The target was the plasmid replication, integration and excision activator from Nocardia.

Target sequence: MATENEYDRRKDPRYPVPFPDHFHAGLLQLGEVRPDNEYTGDPNRPGPQKRDPVTGQPVWKISVTDPGESNPRRASFEVFLLSDTEPVPPSEEIRPGVRWIELTGMTISPRIAGQGEYKYLSRTIRATGYAQPPTSPRSSGSSGQKSA

Starting nanobody, numbered sequentially along the chain: QVQLVESGGGLVQAGGSLRLSCAASGFTISDYNMAWFRRAPGKEREFVAAIIEIIDRTYYADSVKGRFTISRDHAKNTVSLQMNSLRPEDTAVYYCAAGPVSRPFGGDPEDYAYWGQGTRVTVSA

In silico complex, binder last:
Amino acid sequence: MATENEYDRRKDPRYPVPFPDHFHAGLLQLGEVRPDNEYTGDPNRPGPQKRDPVTGQPVWKISVTDPGESNPRRASFEVFLLSDTEPVPPSEEIRPGVRWIELTGMTISPRIAGQGEYKYLSRTIRATGYAQPPTSPRSSGSSGQKSA
Amino acid sequence: QVQLVESGGGLVQAGGSLRLSCAASGFTISDYNMAWFRRAPGKEREFVAAIIEIIDRTYYADSVKGRFTISRDHAKNTVSLQMNSLRPEDTAVYYCAAGPVSRPFGGDPEDYAYWGQGTRVTVSA
């Protein structure tokens, strides 16, 4: 009879959060999408690409900057993308290697880090892809999602 | 061929002001995030201020907010740090740093690819 913490063995609940609710000032992607590879102990020999234990999908990562973050130590971080194929950001670069992005299927996994009276809330951010930005004012027309 | 050269350091009394300058050569500062860090004796480099070129936004460490102002001059290819209301704890070697706009920025020295040699600021009581 397992009555103790068997229900609590789920280690990583993932809470859906709408992109604008978390990144109210938008989000900048820095550089390219990269596979999130297992570490082999040798940085020159990356391991196989990690797979998400929940979805089974390959894990990708991107570096981002949150212009809404006032703490410079927390303004840049990594986000993980769960996708069967390499995600391709739909937005144009505004400078070499820099683009505005929006994310779909975004989840936050909260974590308590630290010890004792120095505990603090941390999180892991995952998403399933990029949102198609309405960057063109003329995007009110019908989508051409089939012609090609 | 990339160089960053700081100047304007010196000795100043507490409550005084000092303006640091950083001249960049071998690249155009409009393609980089520019930052100032400092290192007090016996301590690690600490973030002071940054200017993020793409979004024209400045960041400051809490310890200097309201007292220091980072600015840039594209025509002179320089970045400056105006330091007002100086205190003895501001005593440090101040470093100019640059990271391409395509790299993360922040308070982490690893986010910056290029560094100057530093200019010493001493604030006496």
């Amino acid at each position: 009879m397992a009555t103790e913490n068997e229900y609590d063995r789920r280690k990583d609940p993932r809470y859906p959060v709408p992109f604008p609710d978390h990144f109210h000032a938008g989000l900048l992607q820095l550089g390219e999408v990269r596979p999130d590879n297992e570490y082999t102990g040798d940085p020159n020999r990356p391991g196989p690409q990690k797979r998400d234990p929940v979805t089974g999908q390959p894990v990708w990562k991107i570096s981002v900057t949150d212009p809404g973050e006032s703490n410079p130590r927390r303004a840049s971080f990594e986000v993980f993308l769960l996708s069967d194929t390499e995600p391709v950001p739909p937005s144009e670069e505004i400078r070499p290697g820099v683009r505005w992005i929006e994310l779909t299927g975004m989840t936050i996994s909260p974590r308590i880090a630290g010890q004792g009276e120095y505990k603090y809330l941390s999180r892991t951010i995952r998403a399933t892809g990029y949102a198609q930005p309405p960057t063109s004012p003329r995007s009110s027309g019908s989508s051409g999602q089939k012609s090609a | 061929q990339v160089q960053l050269v700081e100047s304007g350091g010196g000795l100043v009394q507490a409550g005084g002001s000092l303006r640091l300058s950083c001249a960049a050569s071998g690249f155009t500062i409009s393609d980089y995030n520019m930052a100032w860090f400092r290192r007090a004796p016996g301590k690690e480099r600490e973030f002071v201020a940054a200017i993020i070129e793409i979004i024209d936004r400045t960041y400051y460490a809490d310890s200097v907010k309201g007292r220091f102002t980072i600015s840039r001059d594209h025509a002179k290819n320089t970045v400056s740090l105006q330091m007002n209301s100086l205190r003895p704890e501001d005593t440090a070697v101040y470093y100019c740093a640059a990271g391409p706009v395509s790299r993360p920025f922040g308070g982490d020295p690893e986010d910056y690819a290029y560094w100057g040699q530093g200019t010493r600021v001493t604030v006496s009581a």

All structures and binding changes described here were computed, and none was measured.

## Variant 1: G107V

Gly107, in the binder's CDR3 loop, only grazed the target's Pro72 and Arg73. Its replacement with valine was predicted to boost binding greatly. Val107 rested against both residues, probably supplying a nonpolar surface that glycine lacked. Elsewhere, binder Tyr59 gained contact with target Ser70, while binder Ile55 left target Trp100. This variant became the parent sequence.

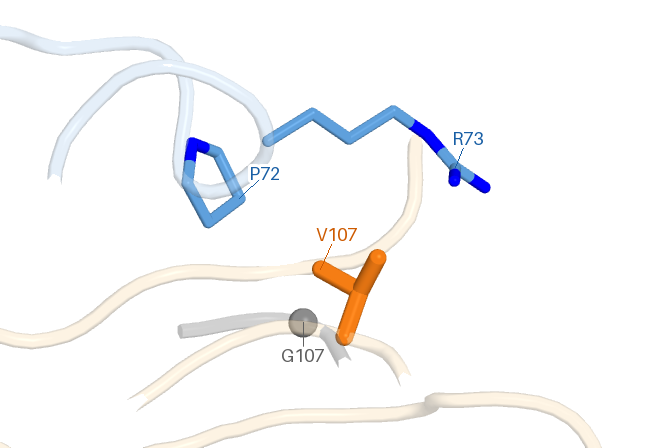
G107V beside target Pro72 and Arg73, with the old residue in gray, the new one in orange and the target's in blue. These views use one predicted model apiece and draw its polar contacts as dashes; the text follows the consensus of the predictions, so the two can differ.

## Variant 2: V107G+E110T

Binder Val107 lay against target Pro72 and Arg73, whereas Glu110, also in CDR3, had no lasting contact with the target. The double replacement ranked far lower than the parent sequence. Neither Gly107 nor Thr110 engaged the target. Given the first variant, losing valine was probably enough to explain the drop.

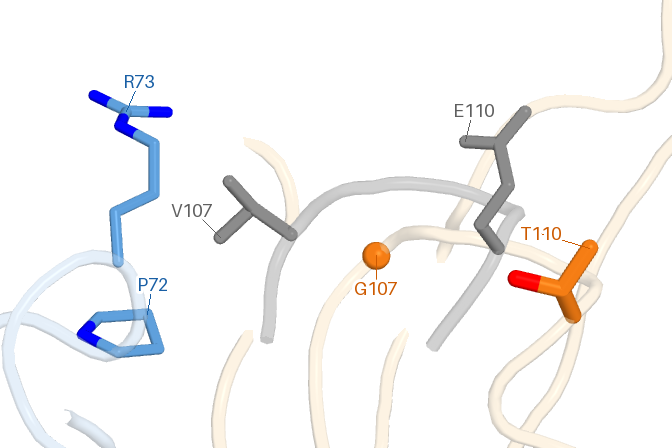
V107G+E110T, shown with target Pro72 and Arg73.

## Variant 3: R57Y+F105V+V107N

In CDR2, Arg57 hydrogen-bonded to the target backbone at Pro67 and Glu69 and touched Ser70. In CDR3, Phe105 met target Pro72 and Ala75 and formed a backbone hydrogen bond with Ser76, while Val107 covered target Pro72 and Arg73. Replacing all three gave a much poorer predicted binder. No reliable bound arrangement emerged, so the loss could not be traced to particular contacts.

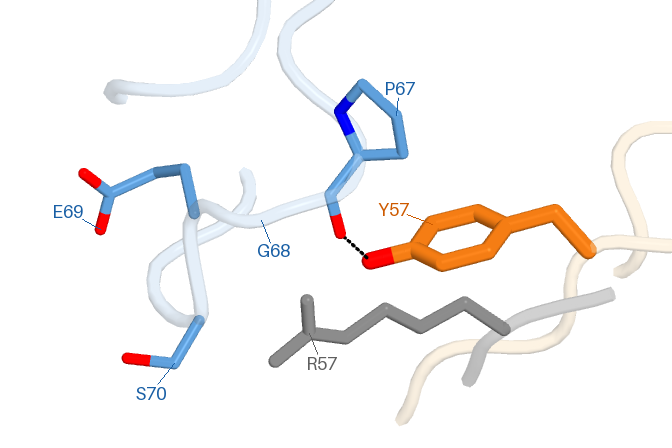
R57Y near the target loop from Pro67 to Ser70.

## Variant 4: R57N+Y59W+S102N

Binder Arg57 bonded to the target backbone at Pro67 and Glu69. Its CDR2 neighbor Tyr59 also bonded to the Glu69 backbone and touched target Ser70 and Pro72, while Ser102 in CDR3 met target Gly97. This variant came out far behind in the prediction.

Asn57 scarcely reached target Pro67, and Trp59 lay on target Pro72 and Ala75, which binder Phe105 no longer touched. Asn102 added a hydrogen bond to the target's Pro96 backbone, apparently too little to offset those lost from CDR2.

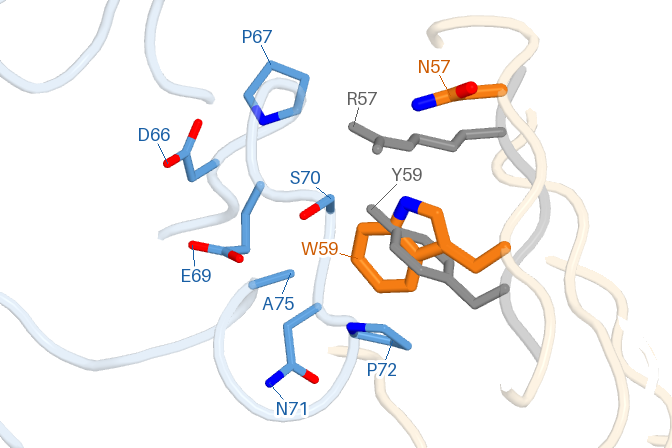
Y59W and R57N with target residues including Pro67, Glu69, Pro72 and Ala75.

## Variant 5: R57L

Here binder Arg57, with its hydrogen bonds to target Pro67 and Glu69, was replaced alone. The variant was expected to be a weaker binder. Leu57 still touched Pro67, and binder Ile55 picked up target Leu28 and Trp100. A leucine side chain cannot donate hydrogen bonds to backbone carbonyls, however, and the added nonpolar contact seemingly did not compensate.

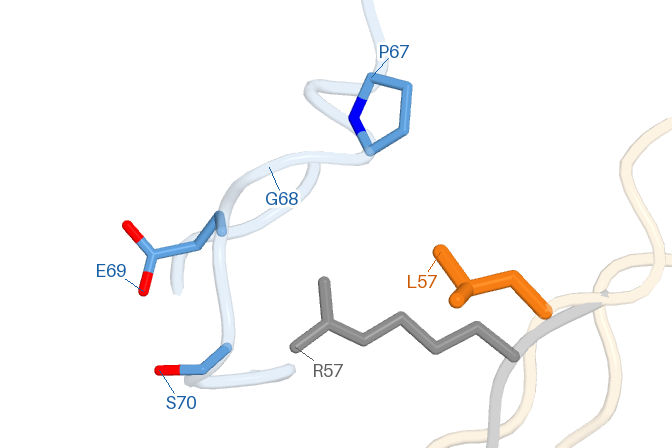
R57L beside target Pro67, Gly68, Glu69 and Ser70.

## Variant 6: P104E+F105S

Pro104 in CDR3 sat against the target's strand residues Leu30 and Ser63, and binder Phe105 engaged target Pro72, Ala75 and Ser76. These replacements were predicted to diminish binding sharply. The variant could not be placed on the target with confidence. Exchanging two nonpolar rings for polar side chains may have removed much of the loop's packing surface.

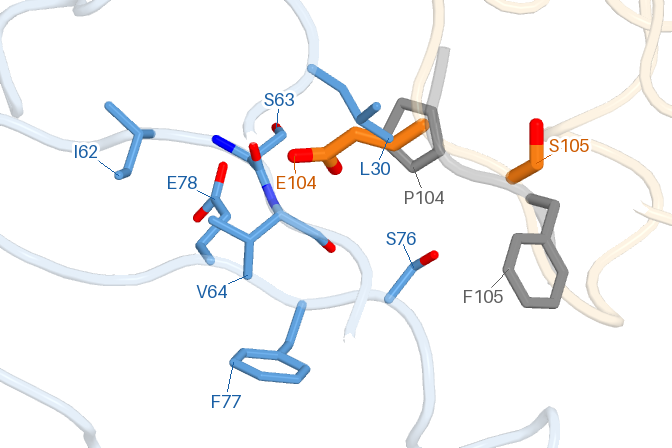
P104E+F105S laid onto the parent sequence's pose, near target Leu30, Ser63, Ser76 and Phe77.

## Variant 7: R103L

Arg103 in CDR3 made only glancing contact with target Leu30. With leucine there, the design ranked about level with the parent sequence, which was retained. Leu103 was just as marginal a partner for Leu30, suggesting that neither side chain contributed much to the interface.

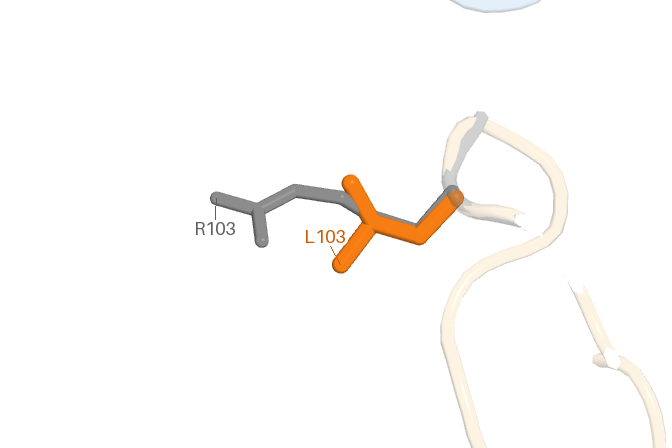
R103L, with no target residue near enough to be drawn.

## Variant 8: V101I+S102N

In CDR3, Val101 brushed target Leu30, Arg95 and Val98, and Ser102 lay against target Gly97. The pair of replacements came out ahead in the prediction and entered the parent sequence. Ile101 sat more fully against Arg95 and Val98, while Asn102 kept the Gly97 contact. Isoleucine's extra carbon may have improved the fit, although neither replacement was tested alone.

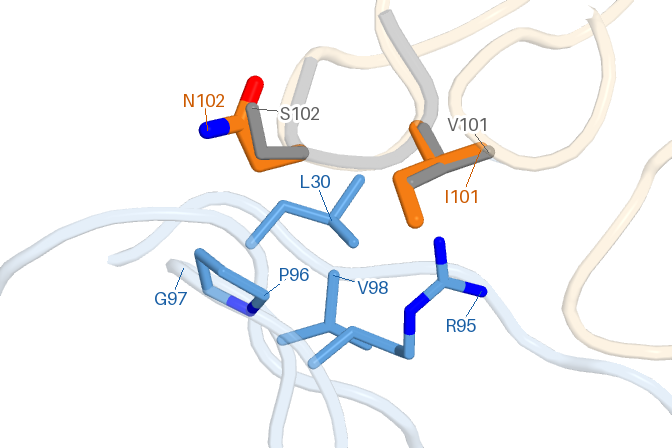
V101I+S102N with target Leu30 and the stretch from Arg95 to Val98.

## Variant 9: R57K+G99Q+P104L

Binder Arg57 held the target backbone at Pro67 and Glu69 and touched Ser70. In CDR3, Gly99 had no persistent target partner, and Pro104 met target Leu30 and Ser63. The triple replacement was a better predicted binder and became the parent sequence.

Lys57 preserved both hydrogen bonds, and Gln99 remained without a partner. Leu104 reached across target Ser63, Ser76 and Phe77, while binder Phe105 lost target Pro72. Leucine's broader packing was a plausible source of the gain, but the three effects could not be separated.

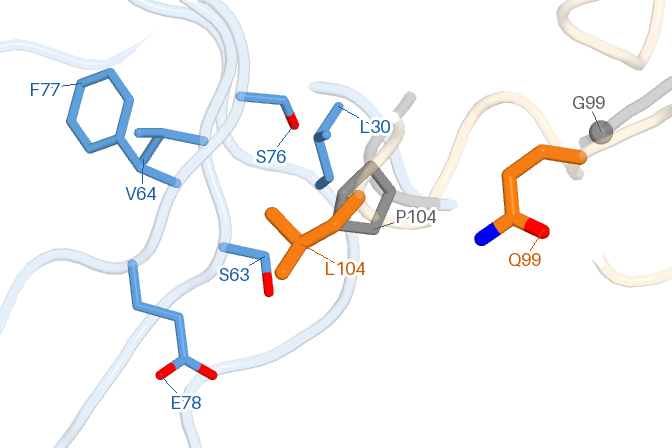
P104L and G99Q, shown with target residues including Leu30, Ser63, Ser76 and Phe77.

## Variant 10: D31Y+F105M

Asp31 in CDR1 formed a salt bridge with target Arg95, and binder Phe105 now rested on target Thr65, Ala75 and Ser76. This variant ranked lower. Tyr31 touched target Pro96 instead of pairing with Arg95, and Met105 retained only the backbone hydrogen bond to Ser76. The missing charge pair, the missing aromatic ring or both could have been responsible.

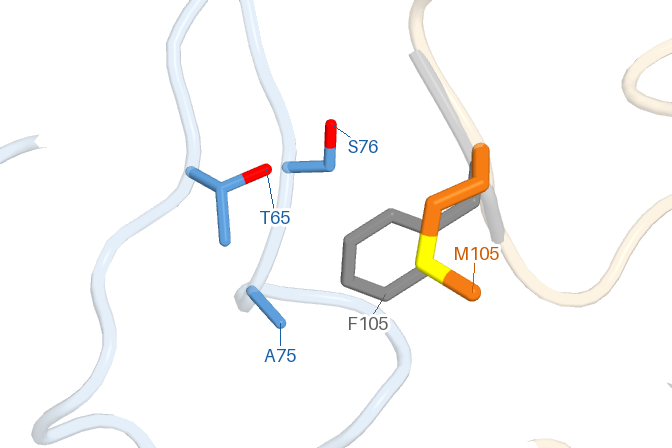
F105M beside target Thr65, Ala75 and Ser76.

## Variant 11: D31Y+L104V+F105D

Binder Asp31 paired with target Arg95, while Leu104 and Phe105 together covered target Ser63, Thr65, Ala75, Ser76 and Phe77. With all three replaced, the nanobody was expected to be a far weaker binder. Its position on the target was too uncertain to assign contacts. A shorter side chain at 104 and a charge at 105 may have compounded the removal of the salt bridge.

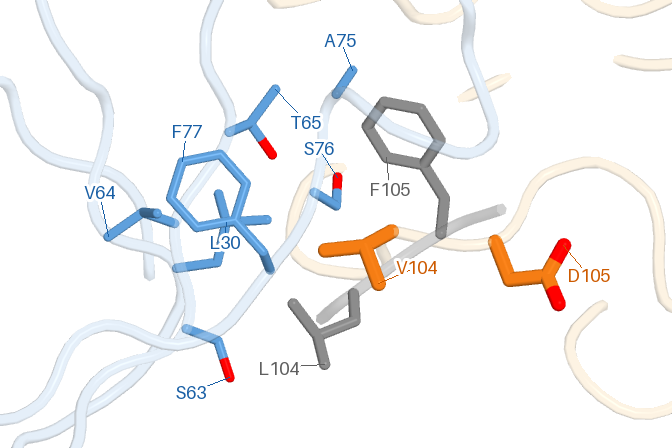
L104V and F105D with target residues including Ser63, Thr65, Ala75 and Phe77.

## Variant 12: S30A+V107E

Ser30 in CDR1 bonded through its backbone to target Arg95, and binder Val107 leaned on target Pro72 and Arg73. The combination was predicted to diminish binding. Ala30 kept the backbone bond, and Glu107 kept both contacts while adding a salt bridge to Arg73, so the contacts did not explain the loss. One possibility was that stripping water from glutamate cost more than the charge pair returned.

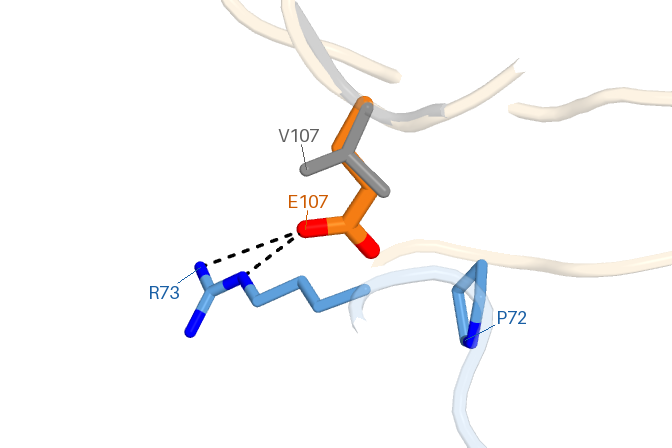
V107E next to target Pro72 and Arg73.

## Variant 13: I55V

Ile55 in CDR2 rested against target Pro67. Shortening it to valine left predicted binding essentially unchanged, and the parent sequence kept isoleucine. Val55 still reached Pro67, so the extra carbon appeared dispensable.

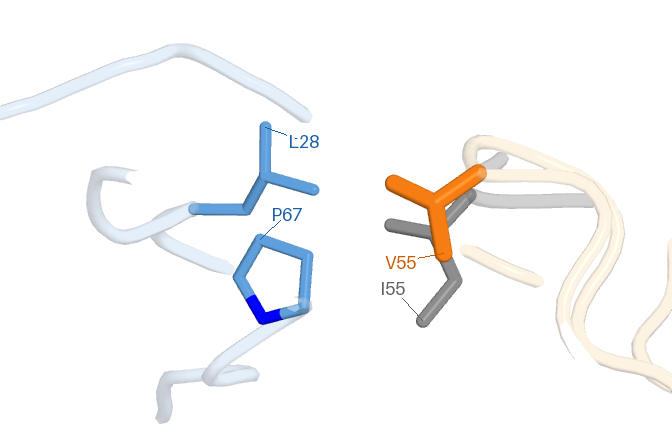
I55V with target Leu28 and Pro67.

## Variant 14: L104D

Binder Leu104 spanned target Ser63, Ser76 and Phe77. The aspartate variant ranked much lower. Asp104 hydrogen-bonded to Ser63 but gave up leucine's packing, and binder Phe105 shifted its packing from target Thr65 and Ser76 to Pro72. A salt bridge also appeared between binder Asp108 and target Arg73. The new polar interactions seemed a poor substitute for nonpolar coverage of the target's strands.

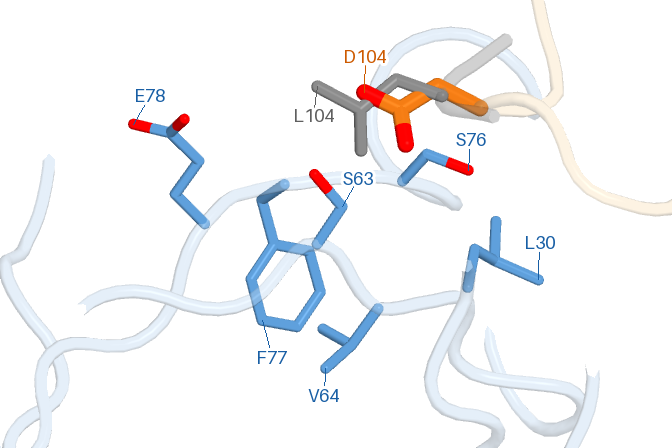
L104D among target residues including Ser63, Ser76, Phe77 and Glu78.

## Variant 15: K57Y

Binder Lys57 donated hydrogen bonds to the target backbone at Pro67 and Glu69. Tyrosine there made a far poorer predicted binder. Tyr57 bonded instead to the backbone of target Ser70 and lay against Ser70 and Pro72. Binder Tyr59 traded its contacts with target Glu69 and Ser70 for Arg73, and binder Phe105 lost target Thr65. The bulky ring probably disturbed a network that a slender, positively charged side chain had supported.

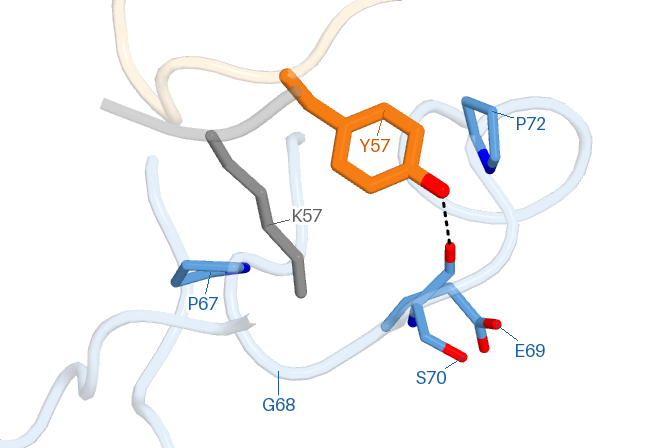
K57Y beside target Pro67, Glu69, Ser70 and Pro72.

## What the predictions favored

The best design carried R57K+G99Q+V101I+S102N+P104L+G107V, collected from variants 1, 8 and 9. Its interface was modelled with confidence, and it was expected to be a much stronger binder than the starting nanobody.

Final sequence: QVQLVESGGGLVQAGGSLRLSCAASGFTISDYNMAWFRRAPGKEREFVAAIIEIIDKTYYADSVKGRFTISRDHAKNTVSLQMNSLRPEDTAVYYCAAQPINRLFGVDPEDYAYWGQGTRVTVSA

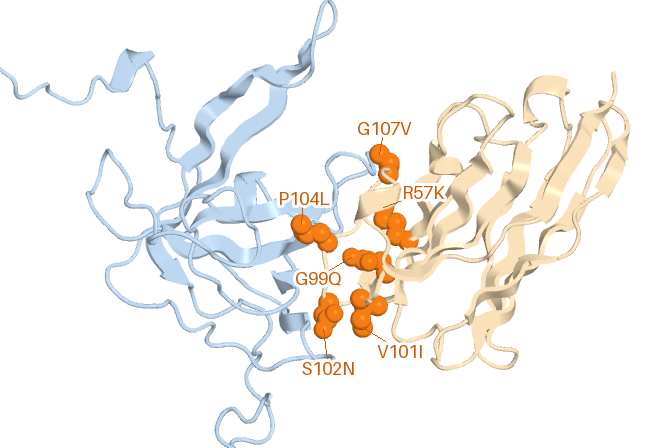
The final complex, with the target in pale blue, the binder in pale orange and the side chains that differed from the start as orange spheres.

The predictions favored a largely nonpolar CDR3 face. Valine at 107, against target Pro72 and Arg73, gave the only gain traceable to a single replacement. Leucine at 104 and phenylalanine at 105 covered the patch around target Ser63, Thr65 and Ser76, and isoleucine at 101 fitted against target Arg95 and Val98. The evidence for positions 101 and 105 came only from combined replacements.

In CDR2, they favored lysine or arginine at 57, long donors able to reach the target backbone at Pro67 and Glu69, with binder Tyr59 alongside. Keeping Asp31 in CDR1 opposite target Arg95 also appeared useful, though its effect was never isolated. Binder positions 55 and 103 each tolerated the one replacement tried.

The choices to avoid in the binder were leucine or tyrosine at 57, a negative charge at 104, glycine at 107 and, less certainly, glutamate at 107 or loss of the ring at 105. An added hydrogen bond or salt bridge did not ensure better predicted binding, particularly when existing packing or backbone bonds were lost in the exchange.